# Nanobody edits at the interface with a dienelactone hydrolase domain

The target is a dienelactone hydrolase domain-containing protein from the Terrabacteria group.

Target sequence: MQHTAKVAVMGYCMGGALTVLAAVHVSELDAAVCWYGVPPEAAGDTSTIAIPFQGHFALNDAFFPIDQADALEAKLEAGNVTYECYRYEAQHAFGNENNDIYDPVATQQAWERSLAFLSTHLLANPTANP

Starting nanobody, numbered sequentially along the chain: QVKLEESGGGSVQTGGSLRLTCAASGRTDDIKFMGWFRQAPGKEREFVSGIILLFDITGYADSVKGRFTISRDNAKNTVDLQMNSLKPEDTAIYYCAADEEDDYYESEDDYAYWGQGTQVTVSS

Structure prediction before any mutation:
Amino acid sequence: MQHTAKVAVMGYCMGGALTVLAAVHVSELDAAVCWYGVPPEAAGDTSTIAIPFQGHFALNDAFFPIDQADALEAKLEAGNVTYECYRYEAQHAFGNENNDIYDPVATQQAWERSLAFLSTHLLANPTANP
Amino acid sequence: QVKLEESGGGSVQTGGSLRLTCAASGRTDDIKFMGWFRQAPGKEREFVSGIILLFDITGYADSVKGRFTISRDNAKNTVDLQMNSLKPEDTAIYYCAADEEDDYYESEDDYAYWGQGTQVTVSS
Repeated sequence: MQHTAKVAVMGYCMGGALTVLAAVHVSELDAAVCWYGVPPEAAGDTSTIAIPFQGHFALNDAFFPIDQADALEAKLEAGNVTYECYRYEAQHAFGNENNDIYDPVATQQAWERSLAFLSTHLLANPTANP
Repeated sequence: QVKLEESGGGSVQTGGSLRLTCAASGRTDDIKFMGWFRQAPGKEREFVSGIILLFDITGYADSVKGRFTISRDNAKNTVDLQMNSLKPEDTAIYYCAADEEDDYYESEDDYAYWGQGTQVTVSS
């Protein structure tokens, strides 16, 4: 079995917003996972994303209001992107365990979904048996 | 080293407006976030508004949304908070804060640099 390296990008907050833009602009990527970040629409047309995309968004986000995630999902749908978008009853940066706003339940669920998603889309030719 | 200086505080009547300015100086190239917190007497410091500098992405606490507007001037390394429709509940010391990390915005624990604060007083 020949191994072909696959590459994903994953990011949180502003890193999440940049992850979405990487999915638009970087043709070498095979999958993207975004946590609670949405870039400005002018920075890229997310309907052109050609890789599997997974998003995790906070319903009570002061920086990325949920209607921005709704608009992003609508663009993904219009582009027939392979995607999953999940919404959590949580605040921005809910995955940061060093912060009072950390939400362990939402974080555990988002993390499990992230790992399952990456397993599905990066392991077409599995190279490791962890 | 980053130094933050607030200006623009003062006293106004209910319904009035004030504009706060935070000027950043020193090694500012790595600052990714700037924001405003406030502390009323006897209360915990709370998030008011913040701006993510890469794309000027703004955030607001629910209590100020629609009344306050945060903006930035890249050329001057300043962040302004325009405060309209002020209420007595907005009376507090307002602090400018900044950080070099990109994961933290609403918690005061997320900010490495703080100004000395400027008093805003809103009378009935």

All structures and binding outcomes here are computational predictions, and none has been measured.

## CDR3 and CDR2 around target M14 and F63

Trial 1 makes the edit Y105→K in CDR3. The tyrosine lies against target C13, F63 and H92 and hydrogen-bonds to the backbone of M14. Predicted affinity is much lower, and the starting design remains the baseline. The variant cannot be placed reliably on the target, but a charged, flexible lysine is probably a poor match for this largely nonpolar site.

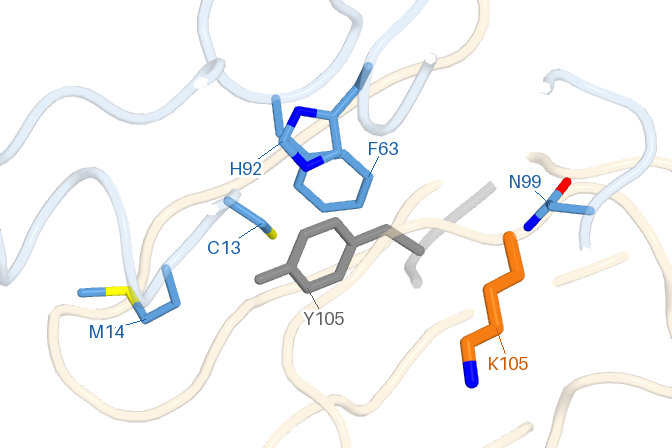
Y105→K, overlaid on the earlier design's pose near target C13, M14, F63, H92 and N99, with the old side chain gray, the new one orange and target residues blue. The close-ups each come from a single predicted structure, whose polar contacts are dashed; some don't hold up in repeat predictions, and the text doesn't count them.

Trial 2 replaces the same tyrosine by Y105→L and adds D109→K, at an aspartate close to the like-charged target D100. Predicted affinity is essentially unchanged, and neither edit is kept. Leucine retains contact with target F63 and H92 but not C13 or M14, while K109 only grazes target N98 and D100. A nonpolar side chain may be enough at 105, although the two edits could offset each other.

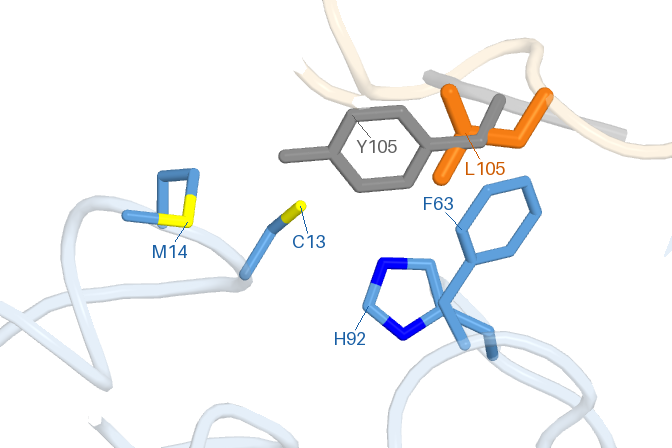
Y105→L beside target C13, M14, F63 and H92.

Trial 3 tests I57→T in CDR2, where isoleucine touches target M14 and F64. The variant outperforms the baseline in silico and replaces it. Threonine keeps the F64 contact and gives up M14, which does not explain the gain. A smaller, partly polar residue may simply fit the margin of this hydrophobic patch better.

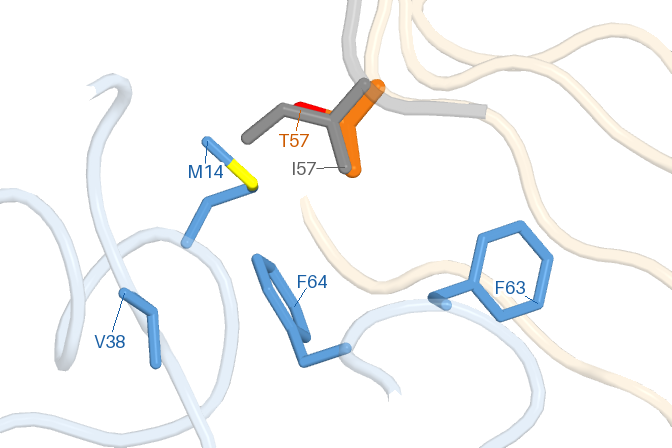
I57→T with target M14, V38, F63 and F64.

Trial 4 combines L54→I, F55→Y, D103→Y and Y104→F. In CDR2, L54 and F55 both touch target M14 and L18, and F55 also reaches L21 and P40. In CDR3, D103 brushes target N96 and Y104 rests against H92. The set is expected to reduce affinity sharply and is discarded. No dependable bound structure emerges. A hydroxyl among the nonpolar neighbors of 55 or extra bulk at 103 could be costly, but no edit can be singled out.

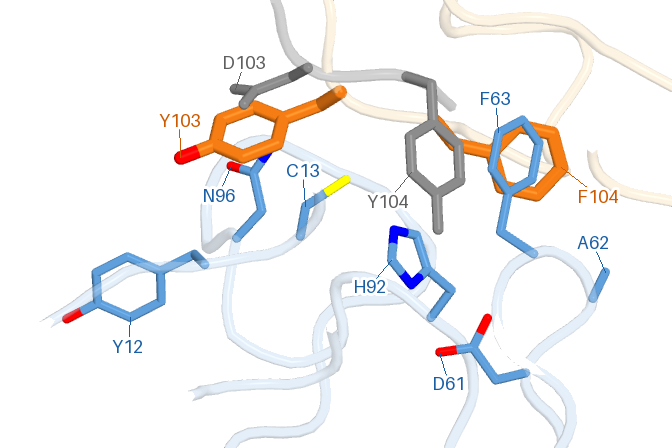
Y104→F and D103→Y near target Y12, C13, D61, A62, F63, H92 and N96.

Trial 5 introduces I52→L, D103→E, Y105→W and D110→R. I52 touches target M14 and F63, D103 only skims target N96, and D110 hydrogen-bonds to target N99. Y105 has no persistent contact in the current baseline. Predicted affinity is higher, and all four edits carry forward. L52 adds target F64 to its contacts, E103 reaches C13, and R110 lies along N98 and hydrogen-bonds to its backbone. W105 shows no persistent contact in this model. Fuller hydrophobic packing and a positive charge near target D100 are plausible contributors, though the credit cannot be divided.

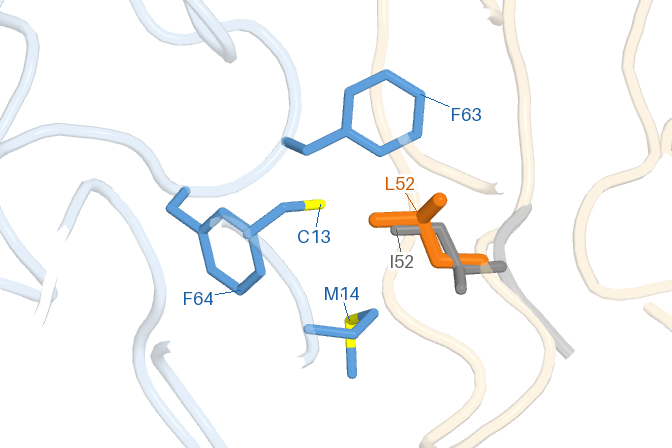
I52→L among target C13, M14, F63 and F64.

Trial 6 applies L52→I, F55→L, T57→R and E106→Y. L52 touches target M14, F63 and F64, and F55 spans M14, L18, L21 and P40. T57 meets target F63 and F64, and E106 meets target I101. This combination underperforms in silico, so the baseline stands. I52 keeps the same partners, R57 adds hydrogen bonds to target Q68 and the V38 backbone, and Y106 adds one to Q91. However, L55 contacts target M14, A17 and F64 while losing L18, L21 and P40, and framework Y60 loses its backbone hydrogen bond with target A62. These losses may outweigh the new polar contacts.

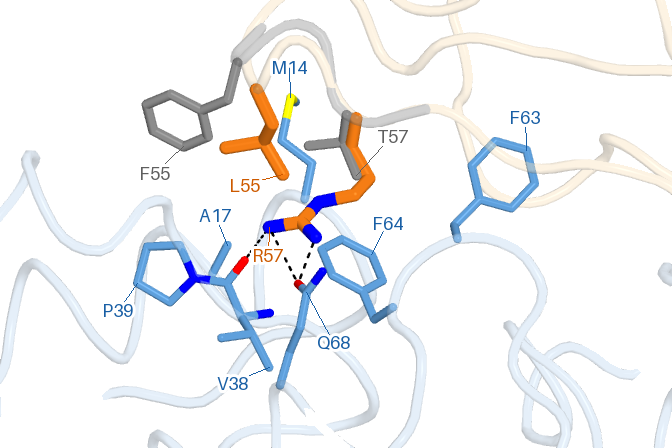
T57→R and F55→L with target M14, A17, V38, P39, F63, F64 and Q68.

## CDR1 and the CDR2 tip

Trial 7 makes I31→L at a CDR1 position with no lasting target contact. Predicted affinity stays about level, and the edit is not retained. Leucine also stays clear of the target, so a neutral result is reasonable for so conservative an exchange. A new contact between binder E103 and target A93 brings no evident benefit.

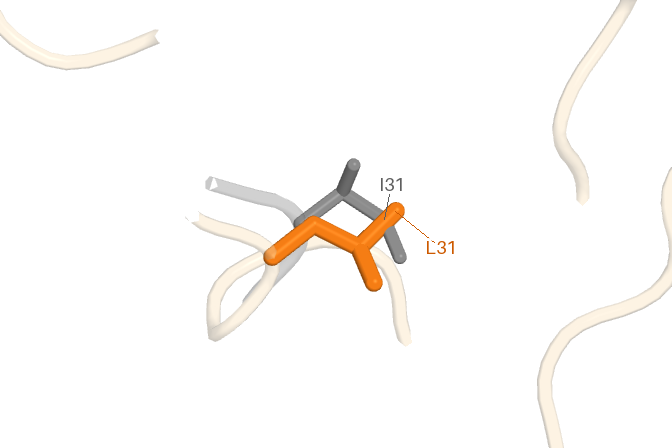
I31→L, with no target residue close enough to be drawn.

Trial 8 tests L54→W, replacing the leucine that sits against target M14 and L18. Predicted affinity falls steeply, and leucine stays. Tryptophan touches the same residues, so the contacts alone do not account for the drop. Its large, rigid ring may fit poorly against this helical surface or distort CDR2.

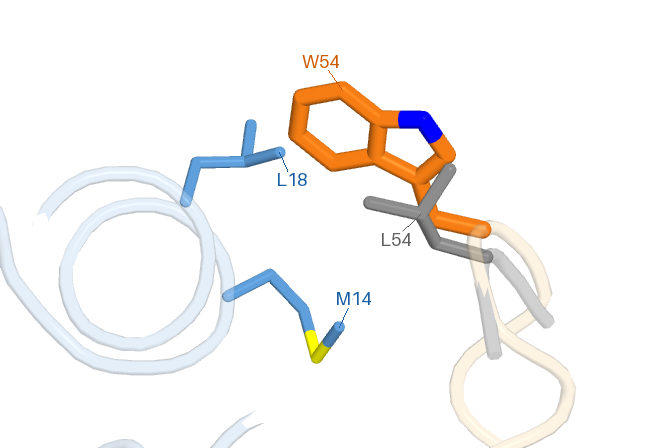
L54→W against target M14 and L18.

## CDR3 along the polar loop of the target

Trial 9 shortens a CDR3 side chain by E101→D, at a glutamate that does not consistently touch the target. The edit is expected to enhance affinity and joins the baseline. D101 makes no consistent contact either, but its neighbors gain some. Binder D102 hydrogen-bonds to the backbone of target M14, and binder E103 hydrogen-bonds to target Y36 and touches A93. The effect is probably indirect, through the shape of the loop.

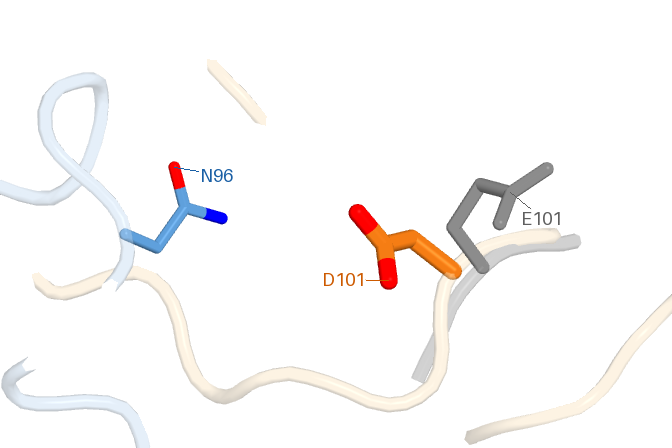
E101→D near target N96.

Trial 10 pairs Y104→N with E106→S. The tyrosine has only marginal contact with target N99, and the glutamate lies against target I101. In silico, the pair outperforms the baseline, and both edits are adopted. N104 remains peripheral, near target N96 and N99, whereas S106 hydrogen-bonds to N99 and D100. A small, neutral hydrogen-bond donor likely suits the vicinity of an aspartate better than another carboxylate does, though the edit at 104 may also contribute.

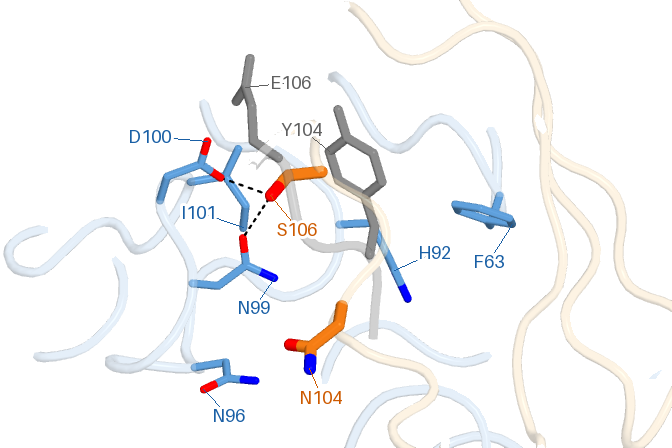
E106→S and Y104→N with target F63, H92, N96, N99, D100 and I101.

Trial 11 makes D102→L and R110→I. D102 touches target C13 and M14 and hydrogen-bonds to the M14 backbone, while R110 now meets target N98 only lightly. Predicted affinity is far lower, and both edits are dropped. L102 still touches C13 and M14 but cannot supply the hydrogen bond, and I110 rests against N98 and N99. Binder E103 also loses its contact with target C13 and its hydrogen bonds to Y36 and N96. Disruption of this polar network is a likely cause, although the edits are not tested separately.

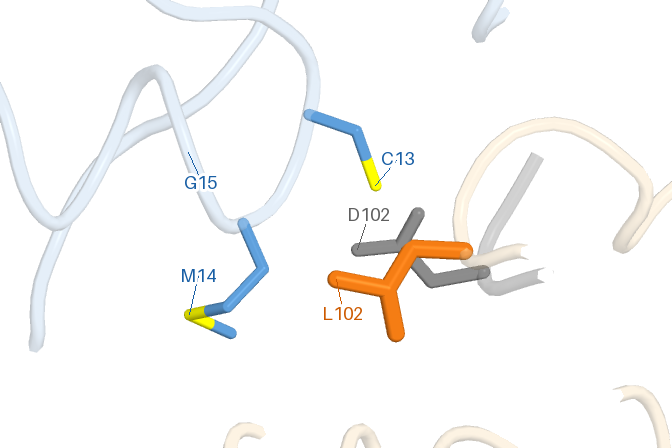
D102→L beside target C13, M14 and G15.

Trial 12 introduces E108→V and Y111→L, at positions that lack stable target contacts. Predicted affinity rises, and the variant becomes the baseline. Neither new residue engages the target, but binder S107 gains a hydrogen bond to the backbone of target D100. The pair may help position the loop, and removing a negative charge near D100 could also help.

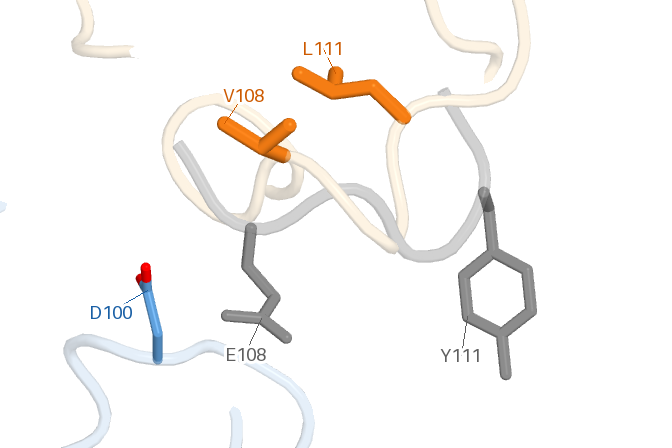
E108→V and Y111→L near target D100.

## The hydrophobic patch and adjoining polar contacts

Trial 13 tests L52→S, at the leucine that bridges target M14, F63 and F64. The variant underperforms in silico by a wide margin and is set aside. Serine keeps only the M14 contact. Hydrogen bonds also rearrange along CDR3, where D102 loses its bond to the target M14 backbone. A small polar side chain probably leaves the space beside the two phenylalanines unfilled.

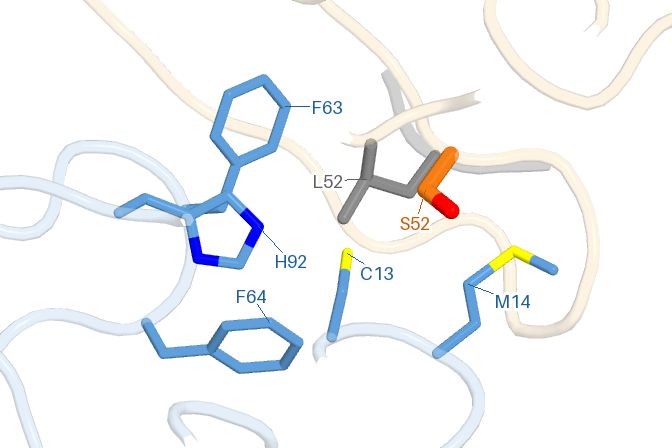
L52→S with target C13, M14, F63, F64 and H92.

Trial 14 changes the same leucine by L52→F, together with S107→D. The serine hydrogen-bonds to target N99 and to both the side chain and backbone of D100. Predicted affinity is lower, leaving the baseline as it is. F52 keeps target M14 and F63 and reaches C13 and H92, but loses F64, while binder E103 loses contact with C13. D107 forfeits the serine's hydrogen bonds and sits near the like charge of target D100. Crowding at 52, repulsion at 107 or both could be responsible.

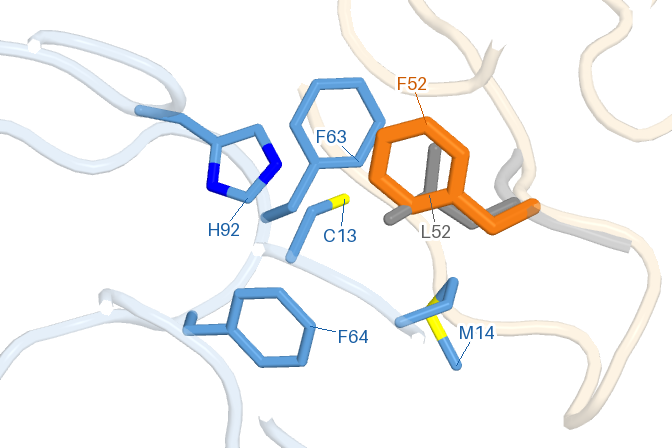
L52→F with target C13, M14, F63, F64 and H92.

Trial 15 reverses a charge with E103→R. The glutamate nestles among target C13, Y36, A93 and N96, hydrogen-bonds to Y36 and N96, and uses its backbone to bond to N99. The edit is expected to reduce affinity greatly and is not kept. Arginine is left with only backbone hydrogen bonds, to target N96 and N99, and binder D102 and R110 lose their bonds to the target backbone. The site appears to need an acceptor of glutamate's size, which the longer, hydrogen-donating arginine cannot mimic.

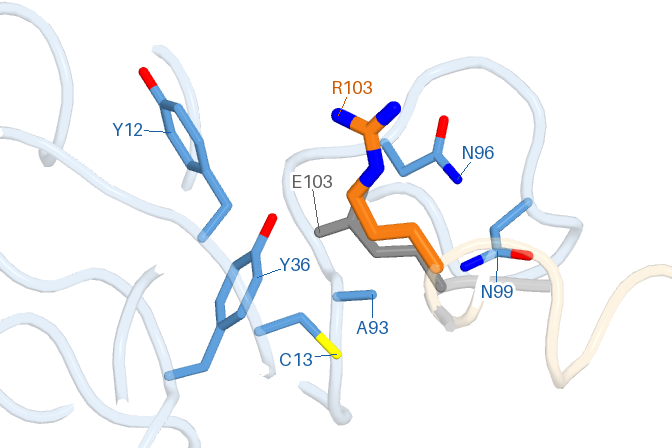
E103→R near target Y12, C13, Y36, A93, N96 and N99.

Trial 16 combines L54→I, at the contact with target M14 and L18, and S107→F, at the serine bonded to target N99 and D100. The result underperforms the baseline in silico, and neither edit carries forward. I54 loses L18, and F107 lies across target N98, N99 and D100 without the hydrogen bonds. Either loss could explain the decline.

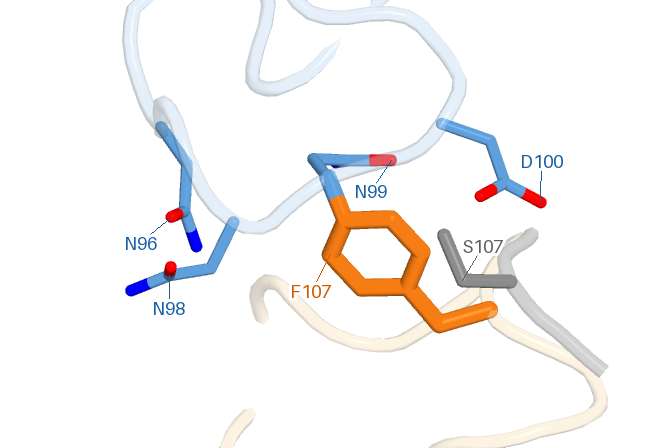
S107→F beside target N96, N98, N99 and D100.

## The interface as a whole

The best design is the trial 12 variant, which carries I52→L, I57→T, E101→D, D103→E, Y104→N, Y105→W, E106→S, E108→V, D110→R and Y111→L. Its predicted affinity is far higher than that of the starting nanobody, and its interface is modelled with confidence.

Final sequence: QVKLEESGGGSVQTGGSLRLTCAASGRTDDIKFMGWFRQAPGKEREFVSGILLLFDTTGYADSVKGRFTISRDNAKNTVDLQMNSLKPEDTAIYYCAADEDDENWSSVDRLAYWGQGTQVTVSS

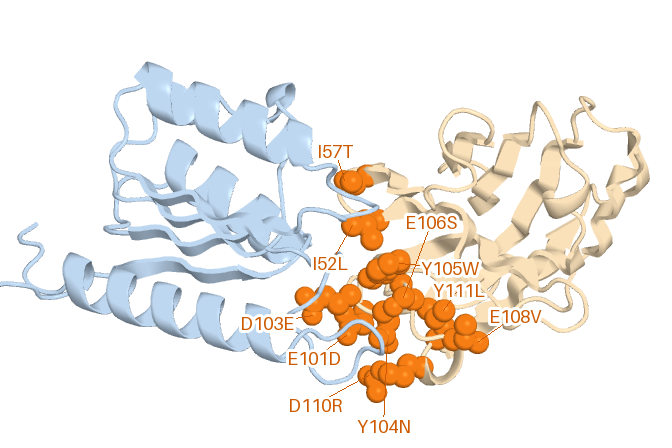
The final complex, with the target pale blue, the binder pale orange and the side chains that differ from the start as orange spheres.

The predictions favor close-fitting nonpolar coverage of target M14, L18, F63 and F64. On the binder, this means leucine at 52 and 54, a compact threonine at 57, and F55 extending to target L21 and P40. Binder F33 and F47 also flank target F63, and Y60 bonds backbone to backbone with target A62. Position 105 appears to suit a nonpolar or aromatic residue, and in the final model W105 contacts target F63, H92 and I101.

Elsewhere in CDR3, the predictions favor specific hydrogen bonds. Binder D102 engages the target M14 backbone, and E103 engages target Y36 and N96. Small serines at 106 and 107 meet the target loop at N99 and D100, and R110 reaches the N98 backbone. Positions without direct contact, such as 101, can matter too, probably by shaping CDR3.

The clearest things to avoid, each predicted to be very costly alone, are serine at 52, tryptophan at 54, arginine at 103 and lysine at 105. Combined edits argue more tentatively against acidic residues facing target D100 and against replacing the hydrogen-bonding residues at 102 and 107 with hydrophobic ones.